Engineer: The target is a DUF3224 domain-containing protein from Pseudoteredinibacter isoporae, possibly a single domain of it: MALTINAQVQVQQWDEHEYMEGTNIHKQSQADIKQRYSGDLEGSSELRYLMSYPDETQAKFVGFEHVSGDWQGKPFGLVLEHHGEFKNGVASSQFEVLSASGAFAHHLGHGRFAAGKGGSFSFELELEER

The starting nanobody, numbered sequentially like the target, is: QVQLVESGGGPVEAGGSLRLSCAASGRNVDAYEMAWFRQAPGKEREFLSVLIAIVDFASIADSVKGRFTMSRDPAKITVYLQMNGLKPEDTAVYYCAARLLYYRSGKYTPEGFDDWGQGTQVTVSS

Predicted starting complex, target first:
């Protein structure tokens, strides 16, 4: 039985720093990000991406997100593993649930997010009971 | 490379508000970080805000946080600087600037931006 969770995500902070020096063909950086969730999830997250820039207009990123908050009045925690890209003006990611607590402690899952023009992120999480 | 055209400057009384616009045109506009700077007479250009292209998130300089906000229209071709609670010390030429995503860094100095508008004058009277 699948549980579908939909939320909106708003970035609250984005700190990005190049972490490699030298002559690499591609720029590499680390982004430390804070976000707020609303909708089915009410909460916040802290997120760390490793960013790679294959060319001047694109990025690829991988990282972990720690989400905490409330679902239907019950506290939860999630650790998500992201694989994403910025391409054609759109940031998007597919993710897996690595760890879940509280309301979701007995669930496995995956999901995605996408940002379109105007900067709002849609977040869709599919959970299944173990 | 993008072309940038600012508008919306002018005289305003202290305590008033202005909204500046910057229209961007060119190839790959969606992959540029857009920023606002200002330059008061006799001073260096001061960073005010940047819109991070990947997530369309505005980072605002502490000196104007709470008074200035930055946004982009849904088509991502125009950015805005909303300035509230204006003070005489806000009198300056306001510049729109842009850099490609690839060249972004944690530093927001004028040297990090490749494309600049001509600027628009804001004059705040006491």
């Amino acid at each position: 039985m699948a549980l579908t969770i939909n939320a909106q995500v708003q970035v609250q902070q984005w700190d990005e720093h190049e972490y490699m020096e030298g002559t690499n063909i591609h720029k590499q950086s680390q982004a430390d990000i804070k976000q707020r969730y609303s909708g089915d999830l009410e909460g916040s997250s802290e997120l760390r991406y490793l960013m790679s820039y294959p060319d001047e207009t694109q990025a690829k990123f991988v990282g972990f997100e720690h989400v905490s908050g409330d679902w239907q009045g019950k506290p939860f925690g999630l650790v998500l593993e992201h694989h994403g890209e910025f391409k054609n003006g759109v940031a998007s990611s597919q993710f897996e649930v690595l760890s879940a607590s509280g309301a979701f402690a007995h669930h496995l899952g995956h999901g995605r997010f996408a940002a379109g023009k105007g900067g709002s992120f849609s977040f869709e999480l599919e959970l299944e009971e173990r | 490379q993008v072309q940038l055209v600012e508008s919306g400057g002018g005289p305003v009384e202290a305590g008033g508000s202005l909204r500046l616009s910057c229209a961007a045109s060119g190839r790959n506009v969606d992959a540029y970080e857009m920023a606002w700077f200002r330059q008061a007479p006799g001073k260096e250009r001061e960073f005010l805000s940047v819109l991070i292209a990947i997530v369309d998130f505005a980072s605002i300089a502490d000196s104007v946080k709470g008074r200035f906000t930055m946004s982009r229209d849904p088509a991502k071709i125009t950015v805005y600087l909303q300035m509230n609670g204006l003070k005489p010390e806000d009198t300056a030429v306001y510049y729109c600037a842009a850099r490609l995503l690839y060249y972004r860094s944690g530093k927001y100095t004028p040297e990090g931006f490749d494309d600049w508008g001509q600027g628009t004058q804001v004059t705040v009277s006491s």

Analyst: Every structure and binding outcome here is a computational prediction, and none comes from an assay.

Engineer: What does mutating the binder's glycine 106 to aspartate, in CDR3, do?

Analyst: It is expected to help, and becomes the running best. Glycine has no steady target contact, whereas Asp106 rests against the target's His17 and hydrogen-bonds to it. A carboxylate suits a histidine partner, which probably explains the gain.

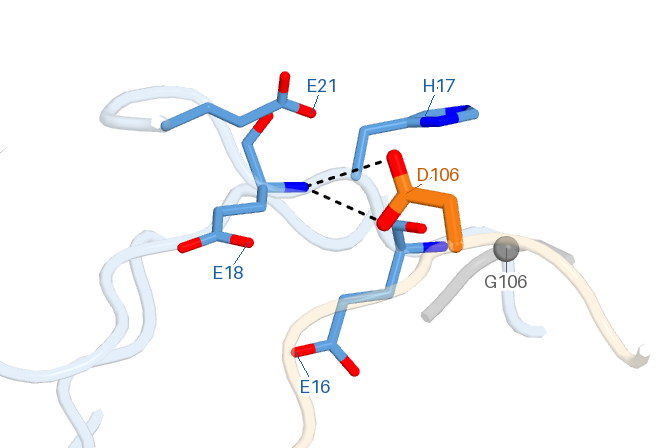
Glycine 106 to aspartate near target Glu16, His17, Glu18 and Glu21, with the old side chain gray, the new one orange and target residues blue. Dashes in these pictures mark polar contacts in a single prediction; the description keeps to bonds found in a majority of the models.

Engineer: What about leucine 100 to arginine, serine 105 to glycine and lysine 107 to tyrosine, all in CDR3?

Analyst: This candidate scores above the running best and replaces it. Positions 105 and 107, previously without steady contacts, now form hydrogen bonds: Gly105's backbone to target Glu18, and Tyr107 to the backbone of target Trp14. Arg100 only grazes target Glu56, where leucine packed. Other contacts shift too, so no single mutation can take the credit.

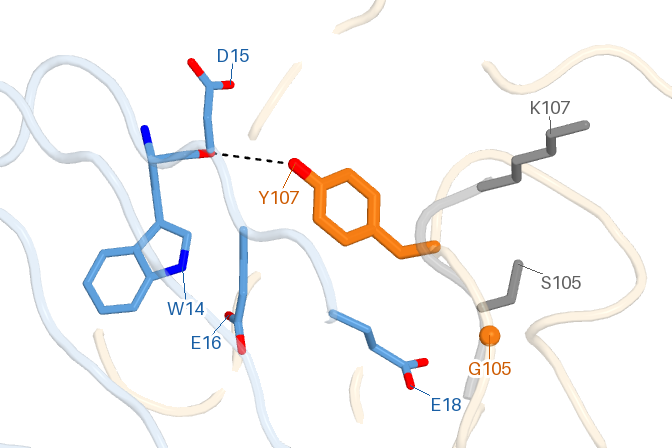
Lysine 107 to tyrosine and serine 105 to glycine, with target Trp14, Asp15, Glu16 and Glu18.

Engineer: And glycine 105 to arginine?

Analyst: That comes out behind in the prediction, so glycine stays. The backbone hydrogen bond to target Glu18 disappears, as does Tyr107's bond to target Trp14. Despite its opposite charge, arginine hardly reaches Glu18. The loop may favor glycine's flexibility here.

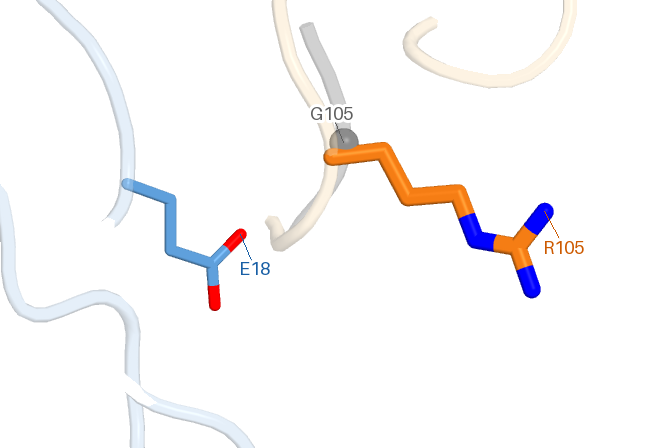
Glycine 105 to arginine beside target Glu18.

Engineer: How does alanine 31 to histidine fare, in CDR1?

Analyst: It scores about level with the running best and is not kept. Histidine retains alanine's contact with target Thr57 and adds Phe86, but the binder's Tyr107 loses its bond to target Trp14. The gain and loss may cancel.

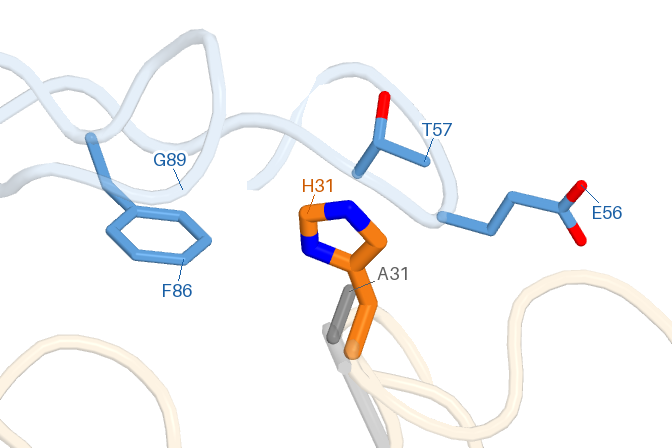
Alanine 31 to histidine near target Glu56, Thr57, Phe86 and Gly89.

Engineer: What happens with arginine 104 to leucine, in CDR3?

Analyst: It is expected to hurt, so arginine remains. Arg104 forms a salt bridge with target Glu18 and hydrogen-bonds to the target backbone at Met20, Gly22 and Ile25. Leucine still lies against target Glu18 and Lys27 but cannot supply those polar interactions, which likely matter more than bulk.

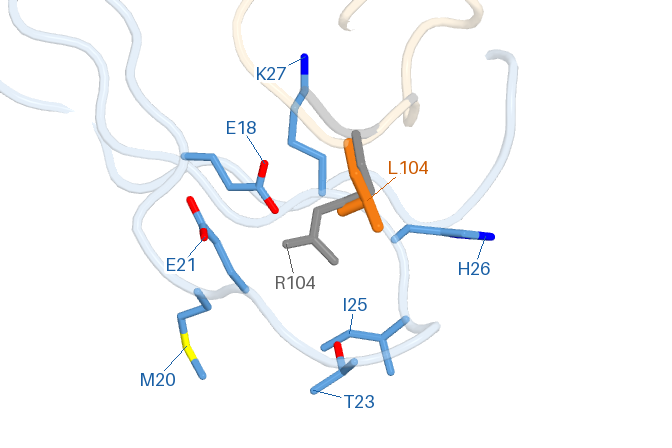
Arginine 104 to leucine among target Glu18, Met20, Ile25, His26 and Lys27.

Engineer: Take aspartate 56 to glutamate in CDR2, with leucine 101 to threonine and tyrosine 103 to histidine in CDR3.

Analyst: The candidate scores far below the running best and is dropped. Leu101 nestles among target Tyr53, Glu56, Thr57, Gln58 and Phe86; threonine gives up that packing, though it hydrogen-bonds to Glu56's backbone. The binder's new Glu56 loses aspartate's bonds to target Gly118, while position 103 only brushes target Lys27 either way. Lost packing is a plausible cause, but is not isolated.

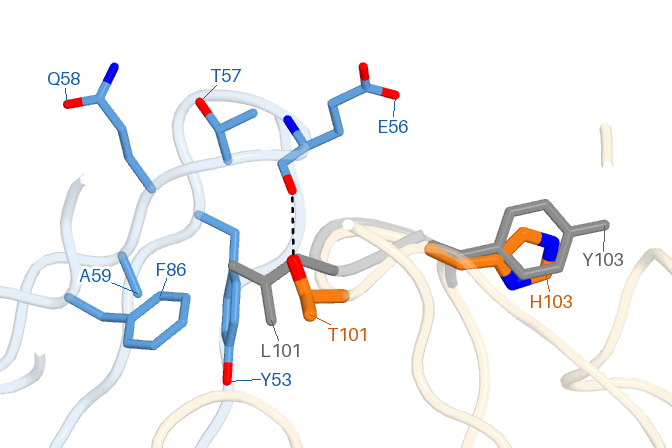
Leucine 101 to threonine and tyrosine 103 to histidine, with target Tyr53, Glu56, Thr57, Gln58 and Phe86.

Engineer: Suppose we combine isoleucine 52 to leucine and valine 55 to glutamine, both in CDR2, with arginine 100 to lysine?

Analyst: Together they come out behind in the prediction, and none is kept. Leu52 preserves the contact with target Trp14, Gln55 adds target Val11, and Lys100 gains a salt bridge with target Glu56. The binder's Glu33 loses its salt bridge to target Lys27, but the contacts do not clearly explain the decline.

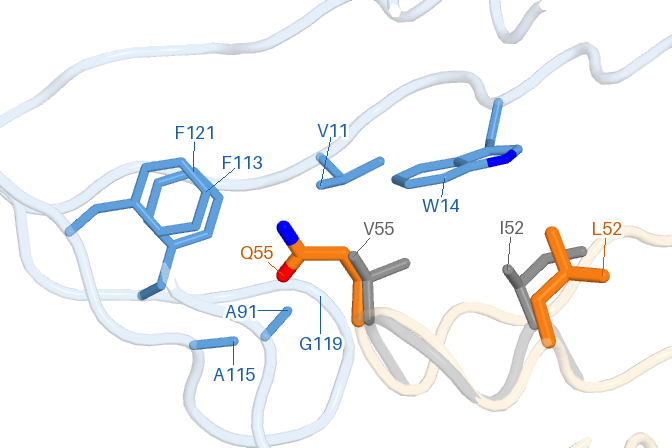
Valine 55 to glutamine and isoleucine 52 to leucine, near target Val11, Trp14, Gly119 and Phe121.

Engineer: How about alanine 31 to asparagine, leucine 101 to phenylalanine and glycine 105 to arginine?

Analyst: This set scores below the running best, which stands. The binder's Asn31 and nearby Asn28 both lose touch with target Thr57. Phe101 keeps most of leucine's partners but misses target Gln58. Arg105 retains the backbone bond to target Glu18 this time, so arginine does not always break it. The blame cannot be assigned to one mutation.

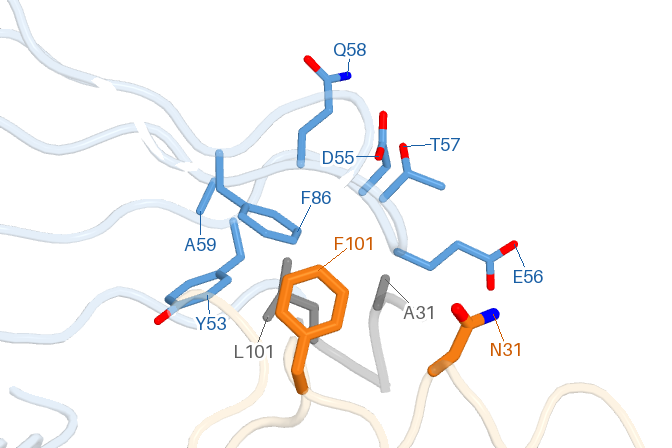
Leucine 101 to phenylalanine and alanine 31 to asparagine, with target Tyr53, Glu56, Thr57, Gln58 and Phe86.

Engineer: What of alanine 31 to histidine, arginine 100 to aspartate and tyrosine 102 to serine?

Analyst: The combination is expected to help, and becomes the running best. His31 again reaches target Phe86, and Asp100 rests against target Glu56 despite their like charges. Ser102 keeps target Asp55 but sheds tyrosine's other contacts. Meanwhile, the binder's Leu101 and Tyr103 gain backbone hydrogen bonds to target Glu56 and Lys27, respectively. Histidine alone made little difference earlier, so perhaps the smaller CDR3 side chains let the loop settle better.

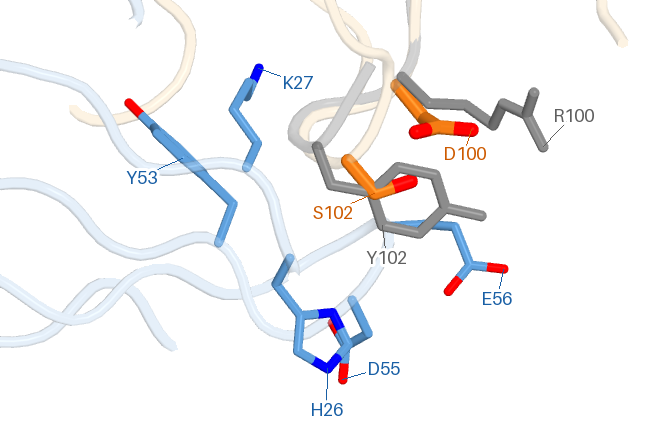
Tyrosine 102 to serine and arginine 100 to aspartate, beside target His26, Lys27, Tyr53, Asp55 and Glu56.

Engineer: And tyrosine 107 to leucine?

Analyst: Leucine comes out ahead in the prediction and joins the running best. It still packs against target Glu16, but tyrosine's bonds to the target backbone at Trp14 and Glu16 go. The binder's Asp106 also loses its bonds to target His17 and Glu18. These mostly lost contacts do not explain the improvement.

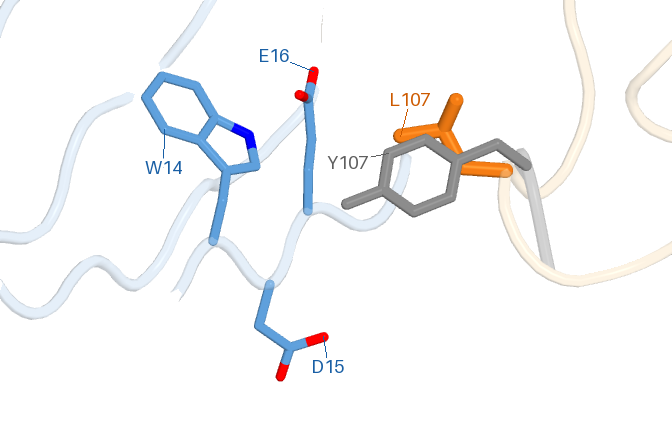
Tyrosine 107 to leucine beside target Trp14, Asp15 and Glu16.

Engineer: What does valine 55 to lysine do?

Analyst: The prediction is essentially unchanged, so valine stays. Lysine keeps valine's contacts with target Trp14, Gly119 and Phe121, reaches Val11 and Phe113, and hydrogen-bonds to Gln35 and Tyr49. The cost of burying a charge among aromatic rings may offset those additions.

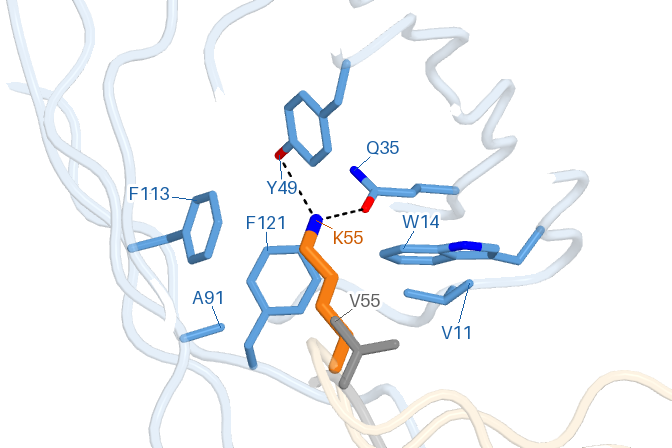
Valine 55 to lysine among target Val11, Trp14, Gln35, Tyr49, Phe113 and Phe121.

Engineer: And aspartate 100 to serine?

Analyst: It scores about even with the running best, and aspartate is retained. Serine removes the like charge beside target Glu56 but scarcely touches that residue, and the binder's Leu101 loses its backbone bond there. Relief from repulsion may be balanced by a looser fit.

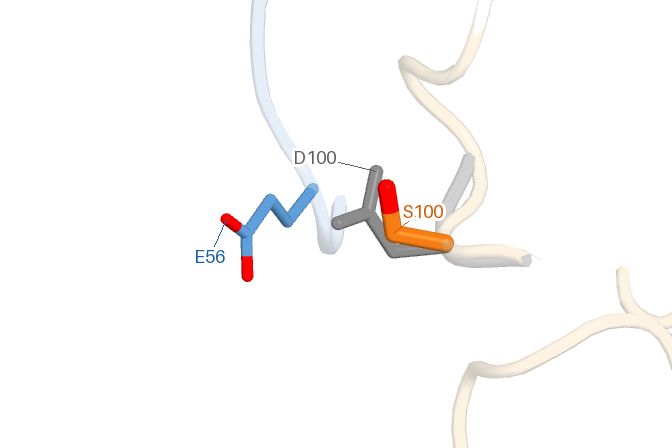
Aspartate 100 to serine beside target Glu56.

Engineer: How does leucine 101 to glycine fare?

Analyst: It is expected to hurt badly, so leucine stays. The backbone bond to target Lys27 survives, but all packing against target Tyr53, Glu56, Thr57, Gln58 and Phe86 vanishes. The binder's Asn28 and His31 lose contacts too. This lone mutation suggests that leucine's hydrophobic side chain anchors the region.

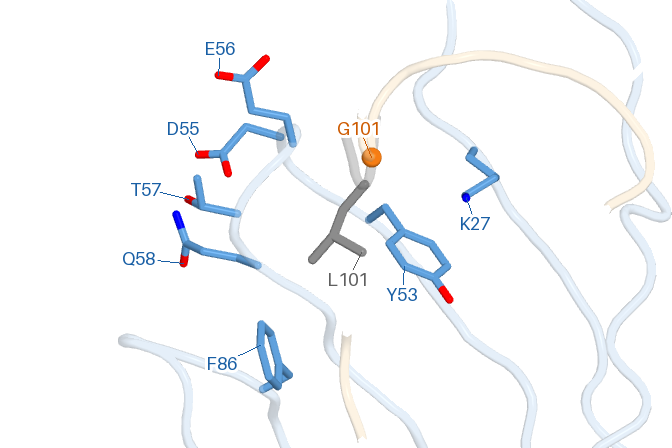
Leucine 101 to glycine, with target Lys27, Tyr53, Glu56, Thr57, Gln58 and Phe86.

Engineer: What about leucine 107 to valine?

Analyst: Valine scores below the running best and is not adopted. Leucine lies against target Glu16, whereas valine makes no steady contact, probably because it is too short.

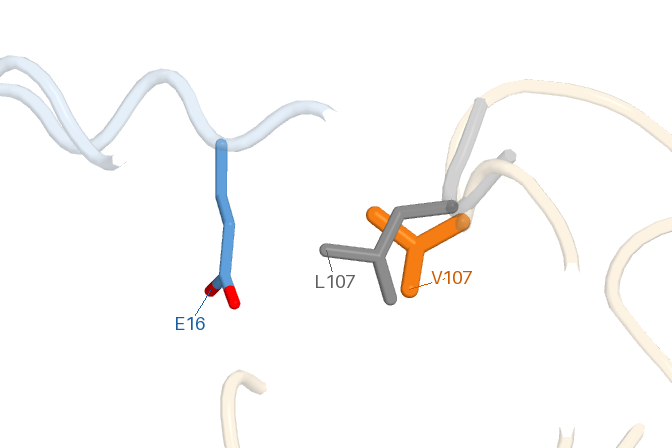
Leucine 107 to valine beside target Glu16.

Engineer: What comes of isoleucine 52 to tryptophan, leucine 101 to asparagine and arginine 104 to tryptophan?

Analyst: That candidate comes out far behind in the prediction and is discarded. The complex cannot be modelled with confidence, so its new contacts are unknown. It replaces Ile52, which packs on target Trp14, along with Leu101 and Arg104, both already costly to replace singly. Their separate effects here remain unclear.

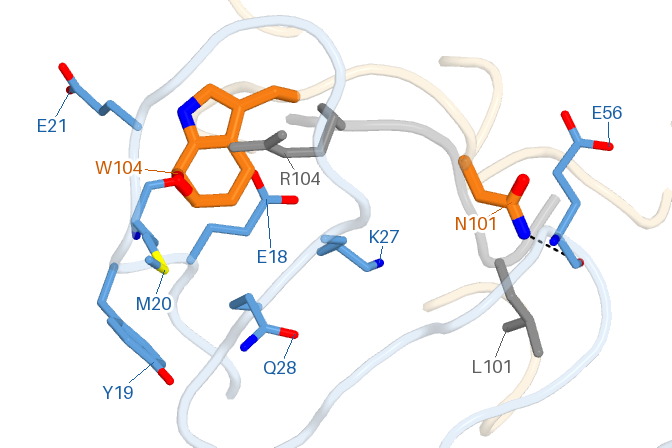
Arginine 104 to tryptophan and leucine 101 to asparagine in an uncertain pose, with target Glu18, Met20, Lys27 and Glu56.

Engineer: Which design is best overall?

Analyst: The candidate that introduced Leu107. It scores far above the start, with a confidently predicted interface, and carries the new residues His31, Asp100, Ser102, Gly105, Asp106 and Leu107: QVQLVESGGGPVEAGGSLRLSCAASGRNVDHYEMAWFRQAPGKEREFLSVLIAIVDFASIADSVKGRFTMSRDPAKITVYLQMNGLKPEDTAVYYCAARDLSYRGDLYTPEGFDDWGQGTQVTVSS

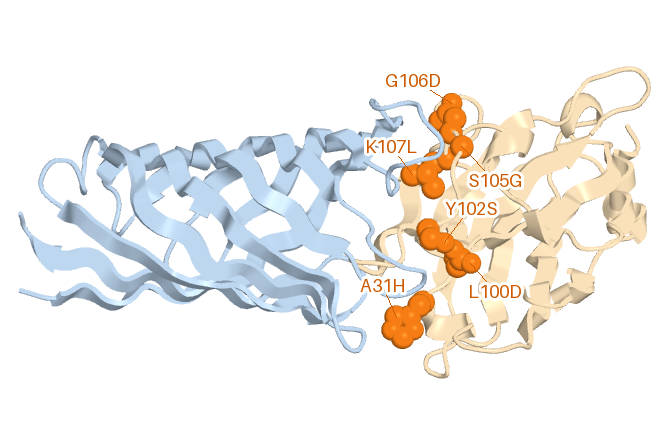
The whole final complex, with the target pale blue, the binder pale orange and side chains that differ from the start as orange spheres.

Engineer: So what does this target want from a binder?

Analyst: The predictions favor leucine at binder position 101, packed beside target Tyr53 and Phe86, and arginine at 104, engaging target Glu18 and the adjoining loop's backbone. They also favor glycine at 105 and leucine at 107, long enough to reach target Glu16. Aspartate at 106 helps initially, though its bond to target His17 does not last.

In CDR2, the binder's hydrophobic Ile52, Ile54, Val55 and Phe57 cover target Trp14, while Asp56 pairs with the target backbone at Gly118 and Gly119, though most of these are untested singly. Position 55 tolerates lysine, 100 takes aspartate or serine, and serine at 102 has support only in combination.

The predictions argue against stripping the side chain from 101, losing the polar reach of 104, placing arginine at 105 or shortening 107 to valine. Extra contacts alone do not reliably improve predicted binding.